# Editing a nanobody against a Poribacteria Ig-like domain

The target was an FlgD/Vpr Ig-like domain-containing protein from a Poribacteria bacterium, possibly one domain of it.

Target sequence: MDKIQALDSANLKPDSLTCQPRVFSPKGNAFSTHTTISFTLDQPANVSVKVYNVAGQLVEWMAQQQTFSSGKQAIRWNGRDSDGEVVATGLYIVTVTVGDQRQDKVVNVWNH

Starting nanobody: DVQLVESGGGLVQAGGSLRVSCAASGRGAYFKVEGWFRQAPGKEREFVAAIQWYLEKTYYADSVKGRFTISRDSAKNTVYLQMNSLKPEDTAVYYCAANRRPFSQFYDSANSYDYWGQGTQVTVSS

Predicted structure:
């Protein structure tokens, strides 16, 4: 059903947010140094991409209302906070927001 | 303290080329967007070009599209503006600007940038 409220929610394809790899090591060694954040848009949209720690504190704001094309989109997080410092080993929540629609994924940063 | 230092300005003939650079240094010199603005005497500062860190996308004012190229060297923490086919109306002080806040659709507004260099003069003679 294509109601006005549903159209605002349809830009971000449901359950399309992925982060690969889910475990990565910004300082290198045994794992990739970054994770690729992927999501799918049904049409061009303004997207915000944020990373939070488990305490709910904003660690990095990678995009703010940035226009992305339709289709599968990707942006890479290197495991660094807004000051450019490698974040502590632990779990982080990647959030993709389009209008009122939000999807979250957990990634694990492992510094050894 | 963050410091942005422009260099490479000078006098050039119309139709010529010039490259200006912006070197960033200091604690907190980790930016999500970097850009160039310019200001001619008696005029308001205007947007020239911007580059986004995460997607490496570039943006240009209509007046410079096809003539100017912004690029970034992350190893040197330096942003460049290559200016080709220069015209007398390109004469201005060129300012480097940067922002640690996330990239937004307002990349062409000076108010979106928290850090500024002192500027470098570019003069294009006829």
């Amino acid at each position: 059903m294509d109601k006005i409220q549903a159209l605002d929610s349809a830009n971000l394809k449901p359950d399309s947010l992925t982060c690969q790899p889910r475990v990565f090591s910004p300082k290198g060694n045994a794992f990739s140094t970054h994770t690729t954040i992927s999501f799918t848009l049904d049409q061009p949209a303004n997207v915000s991409v944020k990373v939070y720690n488990v305490a709910g504190q904003l660690v990095e704001w990678m995009a703010q209302q940035q226009t992305f094309s339709s289709g599968k989109q990707a942006i890479r997080w290197n495991g660094r906070d807004s000051d450019g410092e490698v974040v502590a080993t632990g779990l982080y929540i990647v959030t993709v927001t389009v209008g009122d629609q939000r999807q979250d994924k957990v990634v694990n940063v492992w510094n050894h | 303290d963050v410091q942005l230092v422009e260099s490479g300005g000078g006098l050039v003939q119309a139709g010529g080329s010039l490259r200006v650079s912006c070197a960033a240094s200091g604690r907190g010199a980790y930016f999500k967007v970097e850009g160039w603005f310019r200001q001619a005497p008696g005029k308001e500062r205007e947007f020239v070009a911007a580059i986004q860190w995460y997607l490496e996308k570039t943006y240009y004012a209509d007046s410079v599209k096809g003539r100017f190229t912004i690029s970034r060297d992350s190893a040197k923490n330096t942003v460049y503006l290559q200016m080709n086919s220069l015209k007398p109306e390109d004469t201005a002080v060129y300012y480097c600007a940067a922002n640690r806040r996330p990239f937004s659709q307002f990349y062409d507004s000076a108010n979106s940038y928290d850090y500024w260099g002192q500027g470098t003069q570019v003069t294009v003679s006829s």

All structures and binding effects were computed, and none was measured. Numbering is sequential along each chain, rather than following an antibody scheme.

The nanobody sat across the target's strands and an adjoining loop. In CDR1, Y30 met that loop and K32 paired with target E60. In CDR2, Q52 hydrogen-bonded to target Q66, while Y54 and L55 covered hydrophobic strand residues. In CDR3, R100 paired with target D83, P102 rested on target W61 and Q64, and F103 made a backbone hydrogen bond with that glutamine. Each round tested one replacement in the best design so far, the parent.

## Round 1: Y to L at position 30

Y30 hydrogen-bonded to target N78 and lay against target D83 and G84. In the model, leucine appeared to leave the binder worse at binding. No reliable pose emerged, though leucine's lack of a ring and hydroxyl may have mattered.

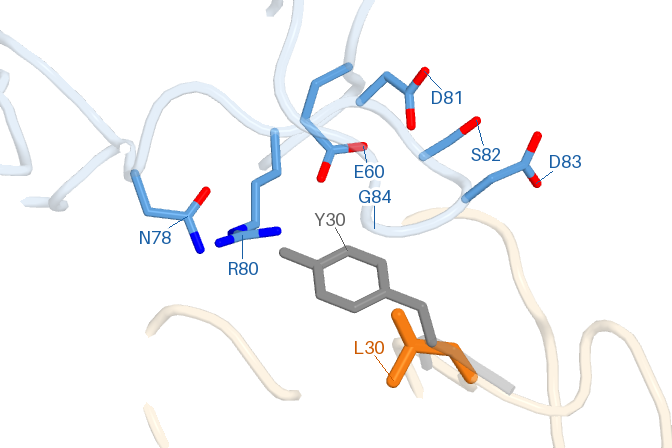
Y (gray) to L (orange) at position 30, with target residues in blue, including N78, D83 and G84. Here and below, any dashes link polar atoms that lie close in one sampled model; a bond that most other predictions lack is treated as absent in the text.

## Round 2: P to M at position 102

P102 rested on target W61 and Q64. With methionine, the variant was expected to bind about as well as the parent, which was retained. The pose shifted, placing M102 against target Q66. Binder R27, Y30 and W53 gained contacts with target E85, R80 and H34, respectively, perhaps offsetting lost ones with target N78, D83 and Q66.

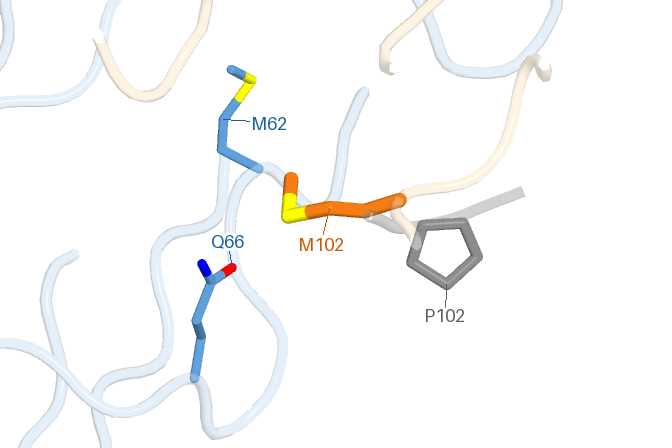
P to M at position 102 near target M62 and Q66, with the old binder overlaid on the new pose.

## Round 3: Y to E at position 54

Y54 hydrogen-bonded to target E60 and packed against it and target M62 and I75. Glutamate was predicted to reduce affinity. The binder's placement was uncertain, but repulsion from target E60 was a plausible cause.

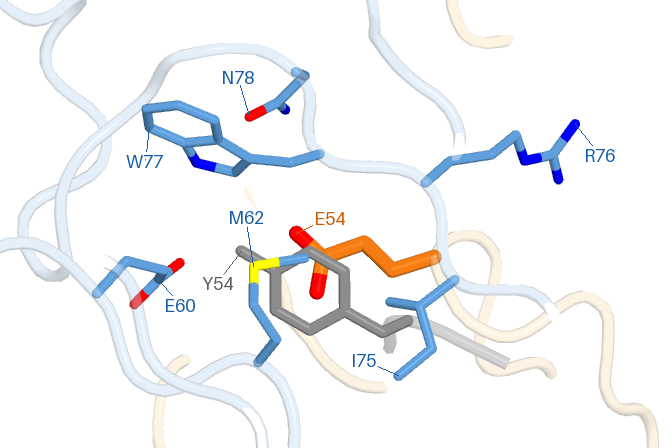
Y to E at position 54, with target E60, M62 and I75.

## Round 4: G to R at position 28

G28, in CDR1, had no consistent target contact. Arginine appeared to improve modelled binding, and this variant became the parent. R28 made no consistent contact either, so the contacts did not explain the gain.

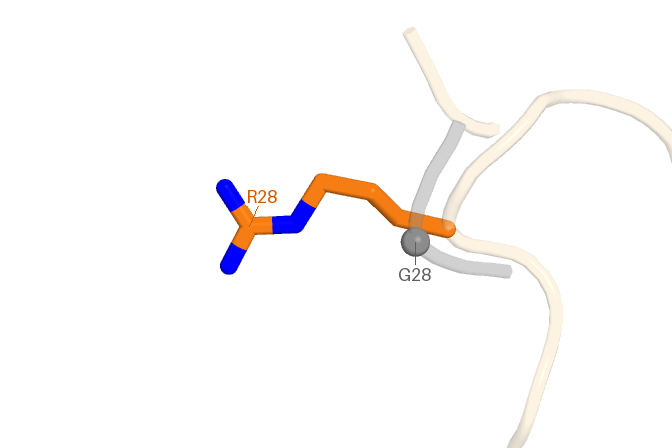
G to R at position 28, with no target residue close enough to draw.

## Round 5: Y to N at position 54

Asparagine replaced the tyrosine that spanned target E60, M62 and I75. The variant was expected to fall far short of the parent. N54 still touched target I75 and bonded backbone to backbone with target R76, while binder R28 paired with target D83. These gains apparently did not offset the lost contacts.

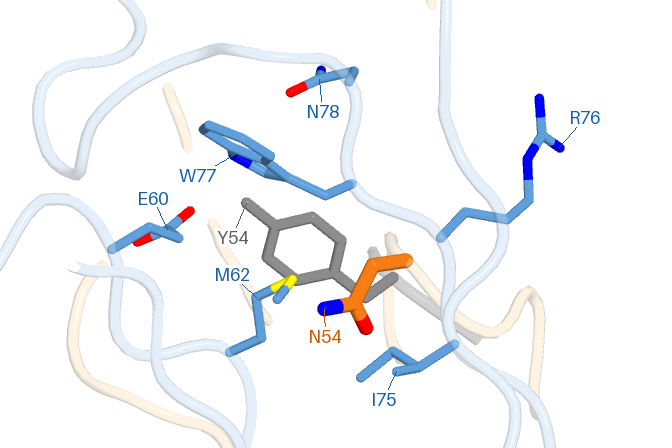
Y to N at position 54, with target E60, I75 and R76.

## Round 6: Y to D at position 54

Aspartate removed the ring and the hydroxyl that bonded to target E60. It was predicted to reduce affinity sharply, and no dependable pose was found. As with glutamate, like charges may have repelled.

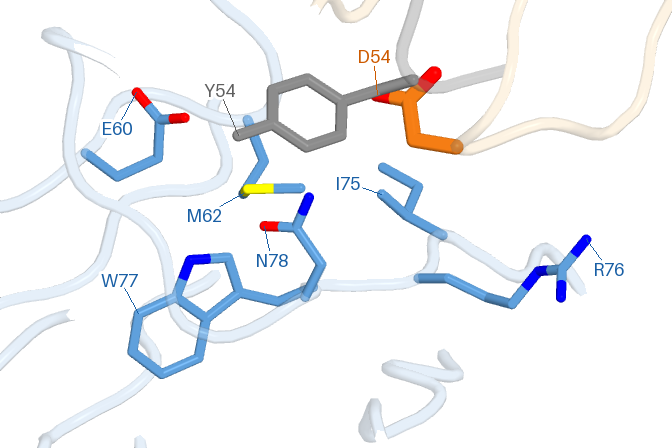
Y to D at position 54, with target E60, M62 and I75.

## Round 7: Y to Q at position 54

Glutamine offered a neutral amide in place of the ring lying on target M62 and I75. In the model, it weakened binding. Q54 only grazed target E60, M62 and R76, suggesting that a flexible polar chain held this patch poorly.

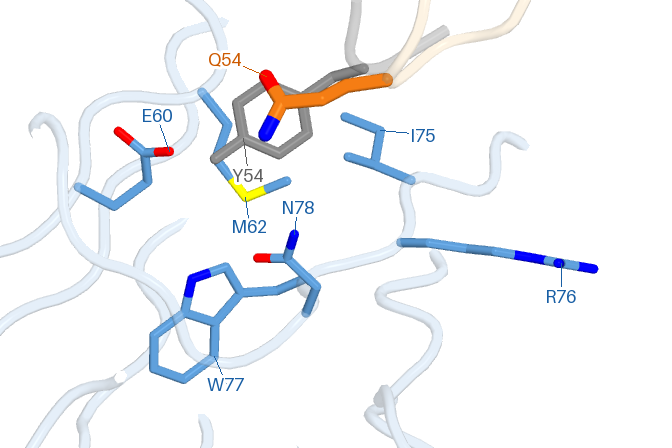
Y to Q at position 54, with target E60, M62 and R76.

## Round 8: Y to S at position 54

Serine shortened the side chain that had reached target E60, M62 and I75. The variant was expected to roughly equal the parent, which stayed. S54 touched target I75, and both it and binder W53 made backbone hydrogen bonds to target R76. Binder Y30 lost its loop contacts, while R28 reached target D83 and E85. Serine's small size may have allowed this compensating arrangement.

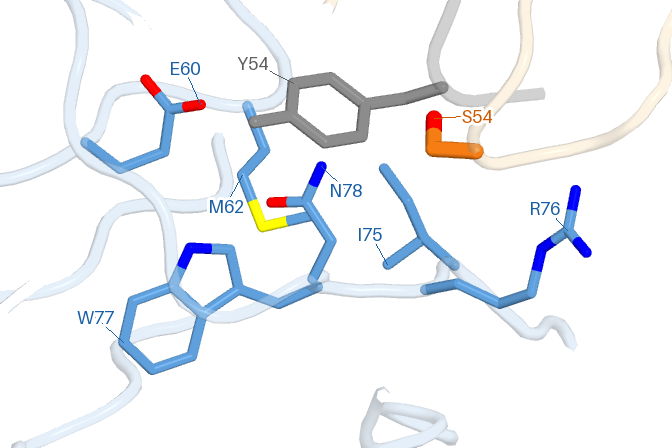
Y to S at position 54, with target E60, I75 and R76.

## Round 9: R to S at position 100

R100 formed a salt bridge with target D83. Serine was predicted to lower affinity greatly. The complex could not be modelled with confidence, but a short, neutral side chain could not have kept that charge pair.

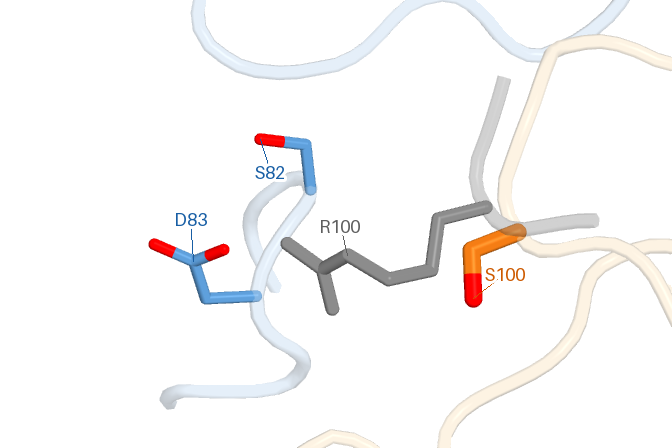
R to S at position 100, with target S82 and D83.

## Round 10: L to S at position 55

L55 nestled against target F68 and I75. Serine appeared to leave modelled binding about the same, and leucine was kept. S55 still touched target I75 and hydrogen-bonded to target Q66. Binder Q52 and Y54 also bonded to the backbone of target M62 and R76, respectively, perhaps making up for lost hydrophobic packing.

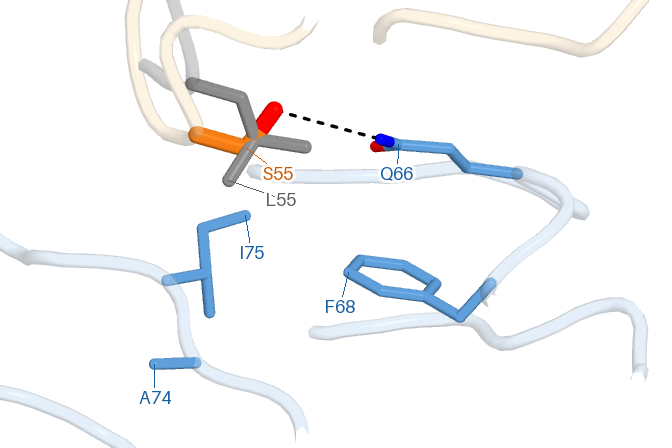
L to S at position 55, with target Q66, F68 and I75.

## Round 11: Q to N at position 105

Q105, in CDR3, made no lasting target contact. With asparagine, the variant was expected to surpass the parent, and it was carried forward. N105 hydrogen-bonded to the backbone of target Q65 and T67, made a further bond to T67, and lay against target Q66. Being one methylene shorter probably placed its amide where the strand could engage it.

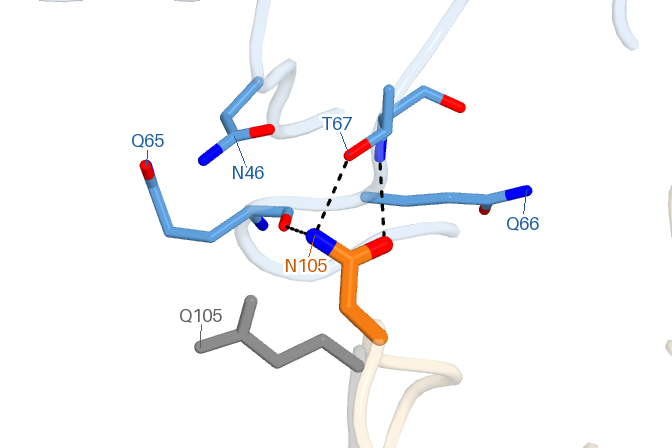
Q to N at position 105, with target Q65, Q66 and T67.

## Round 12: K to Y at position 32

K32 formed a salt bridge with target E60. Tyrosine was predicted to cut affinity steeply. Y32 touched and hydrogen-bonded to that glutamate, while binder Y30 lost contact with target D83. A neutral hydrogen bond seemed a poor substitute for the charge pair.

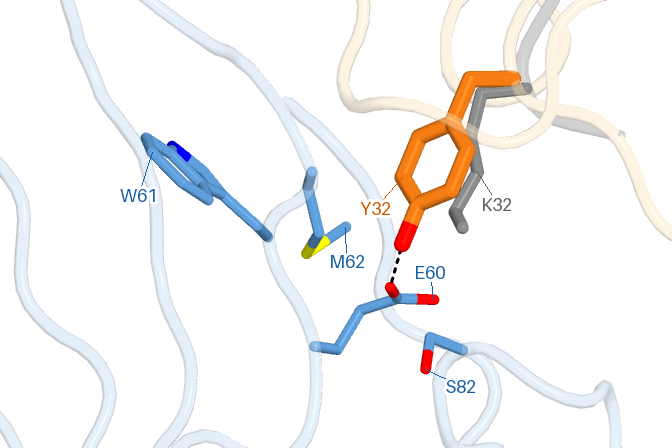
K to Y at position 32, with target E60, W61 and M62.

## Round 13: P to I at position 102

Isoleucine replaced the proline seated on target W61 and Q64. In the model, binding became much worse. I102 merely brushed target M62, Q64 and Q66, and binder F103 and N105 lost their bonds to the backbone of target Q64 and Q65, respectively. Proline probably shaped CDR3 for these bonds, and isoleucine, unlike methionine, found no compensating contacts.

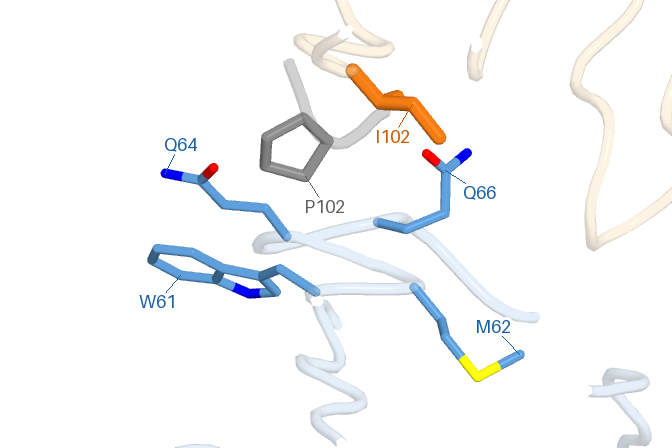
P to I at position 102, with target W61, M62, Q64 and Q66.

## Round 14: Y to W at position 54

Tryptophan enlarged the ring that covered target E60, M62 and I75. The variant was expected to bind less well than the parent. W54 lay instead on target R76 and N78, bonding to the arginine's backbone. Binder K32 and F103 gained contacts with target M62, but Y30 lost target N78 and D83, and R100 lost its salt bridge. The extra bulk may have displaced these anchors.

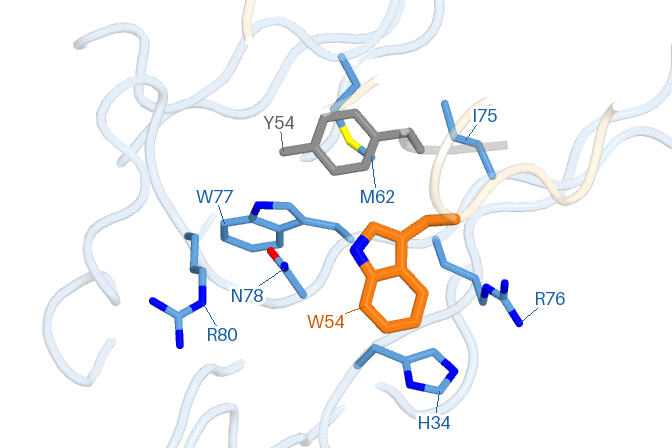
Y to W at position 54, with target M62, R76 and N78.

## Round 15: L to D at position 55

Aspartate replaced the leucine touching target F68 and I75. It was predicted to reduce affinity. D55 only skimmed target A74 and R76, probably because a carboxylate is costly to bury against hydrophobic side chains.

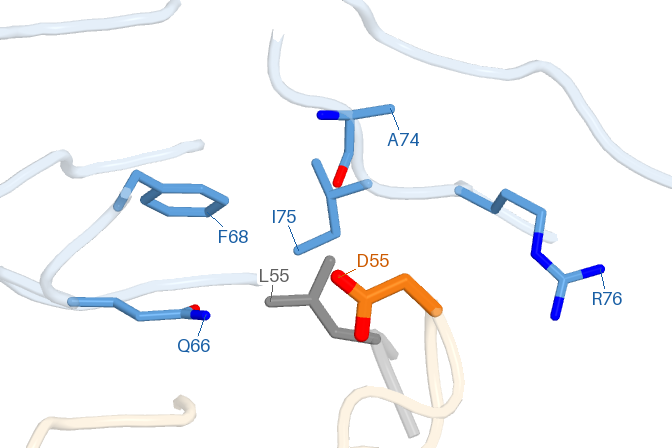
L to D at position 55, with target F68, A74, I75 and R76.

## Round 16: L to E at position 55

Glutamate offered a longer acid where leucine met target F68 and I75. Modelled binding appeared weaker. E55 made only faint contact with target Q66 and F68, again suggesting that negative charge suited this patch poorly.

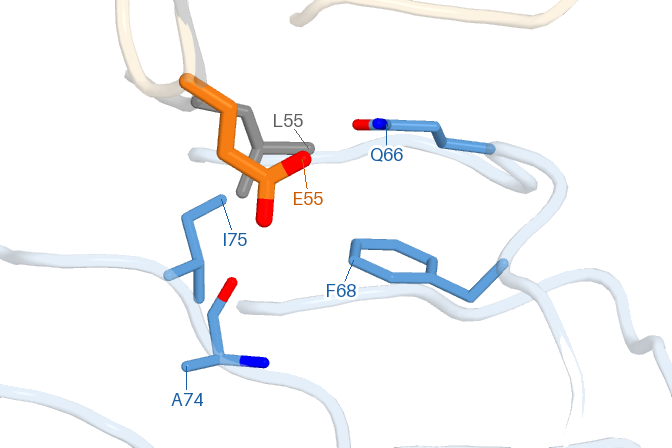
L to E at position 55, with target Q66, F68 and I75.

## Round 17: Y to L at position 30

This replacement was repeated in a parent now carrying R28 and N105, where Y30 still engaged target N78, D83 and G84. The variant was expected to fall well below the parent. L30 scarcely reached target S82, D83 and G84, and the hydrogen bond was gone. The polar loop seemed to need tyrosine's reach and hydroxyl.

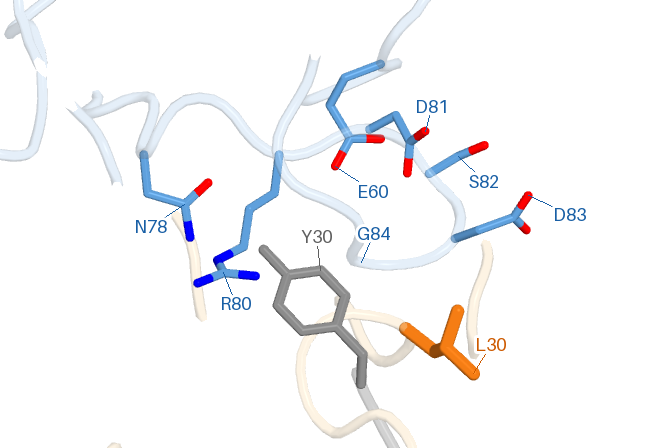
Y to L at position 30, with target N78, S82, D83 and G84.

## Round 18: L to F at position 55

Phenylalanine put a ring where leucine contacted target F68 and I75. It was predicted to lower affinity. F55 kept both partners and added target A63 and Q66, so the contacts did not explain the decline, though crowding was possible.

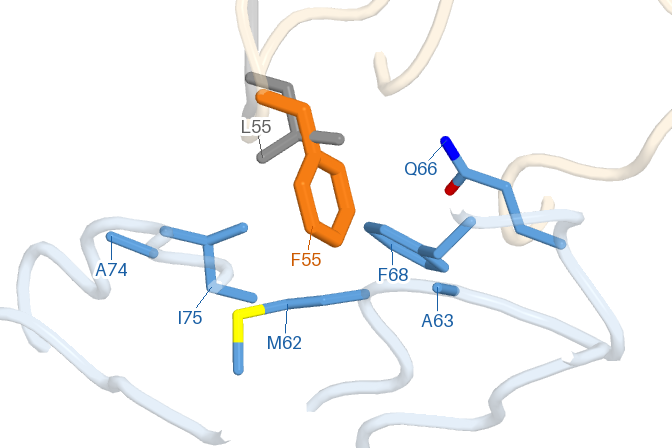
L to F at position 55, with target A63, Q66, F68 and I75.

## Round 19: S to G at position 109

S109, in CDR3, had no persistent target contact. In the model, glycine appeared to improve binding, and it was kept. G109 had no such contact either, leaving the gain unexplained, although glycine's backbone freedom might have helped the loop settle.

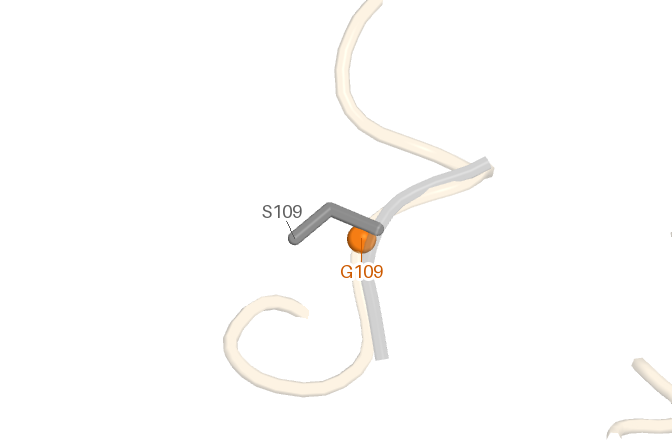
S to G at position 109, with no target residue near enough to show.

## The resulting design

The best design combined G to R at position 28, Q to N at position 105 and S to G at position 109.

Final sequence: DVQLVESGGGLVQAGGSLRVSCAASGRRAYFKVEGWFRQAPGKEREFVAAIQWYLEKTYYADSVKGRFTISRDSAKNTVYLQMNSLKPEDTAVYYCAANRRPFSNFYDGANSYDYWGQGTQVTVSS

It was predicted to bind far better than the start, with a confidently modelled interface. The original contacts and the N105 bonds persisted. In addition, binder R28 paired with target D83, Y30 touched target R80, and Y54 touched target W77.

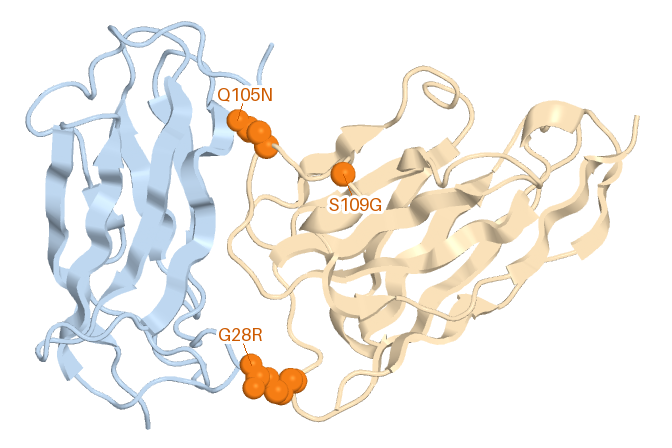
The final complex, with the target pale blue, the binder pale orange and the changed side chains as orange spheres.

## What this target wants from a binder

The predictions favored positive charges at binder positions 32 and 100, facing target E60 and D83, with another arginine at 28. They favored tyrosine at 30 for the polar loop, and tyrosine at 54 and leucine at 55 for the patch around target I75. Along the target strand from Q64 to T67, they favored proline at 102, the backbone bond from F103 and a short amide at 105. Glycine at 109 helped without a consistent contact.

Serine at 54 or 55 and methionine at 102 were tolerated, with rearranged contacts but no predicted gain. The predictions argued against removing either original salt bridge, and against acids or bulkier rings at 54 and 55, amides at 54, leucine at 30 and isoleucine at 102.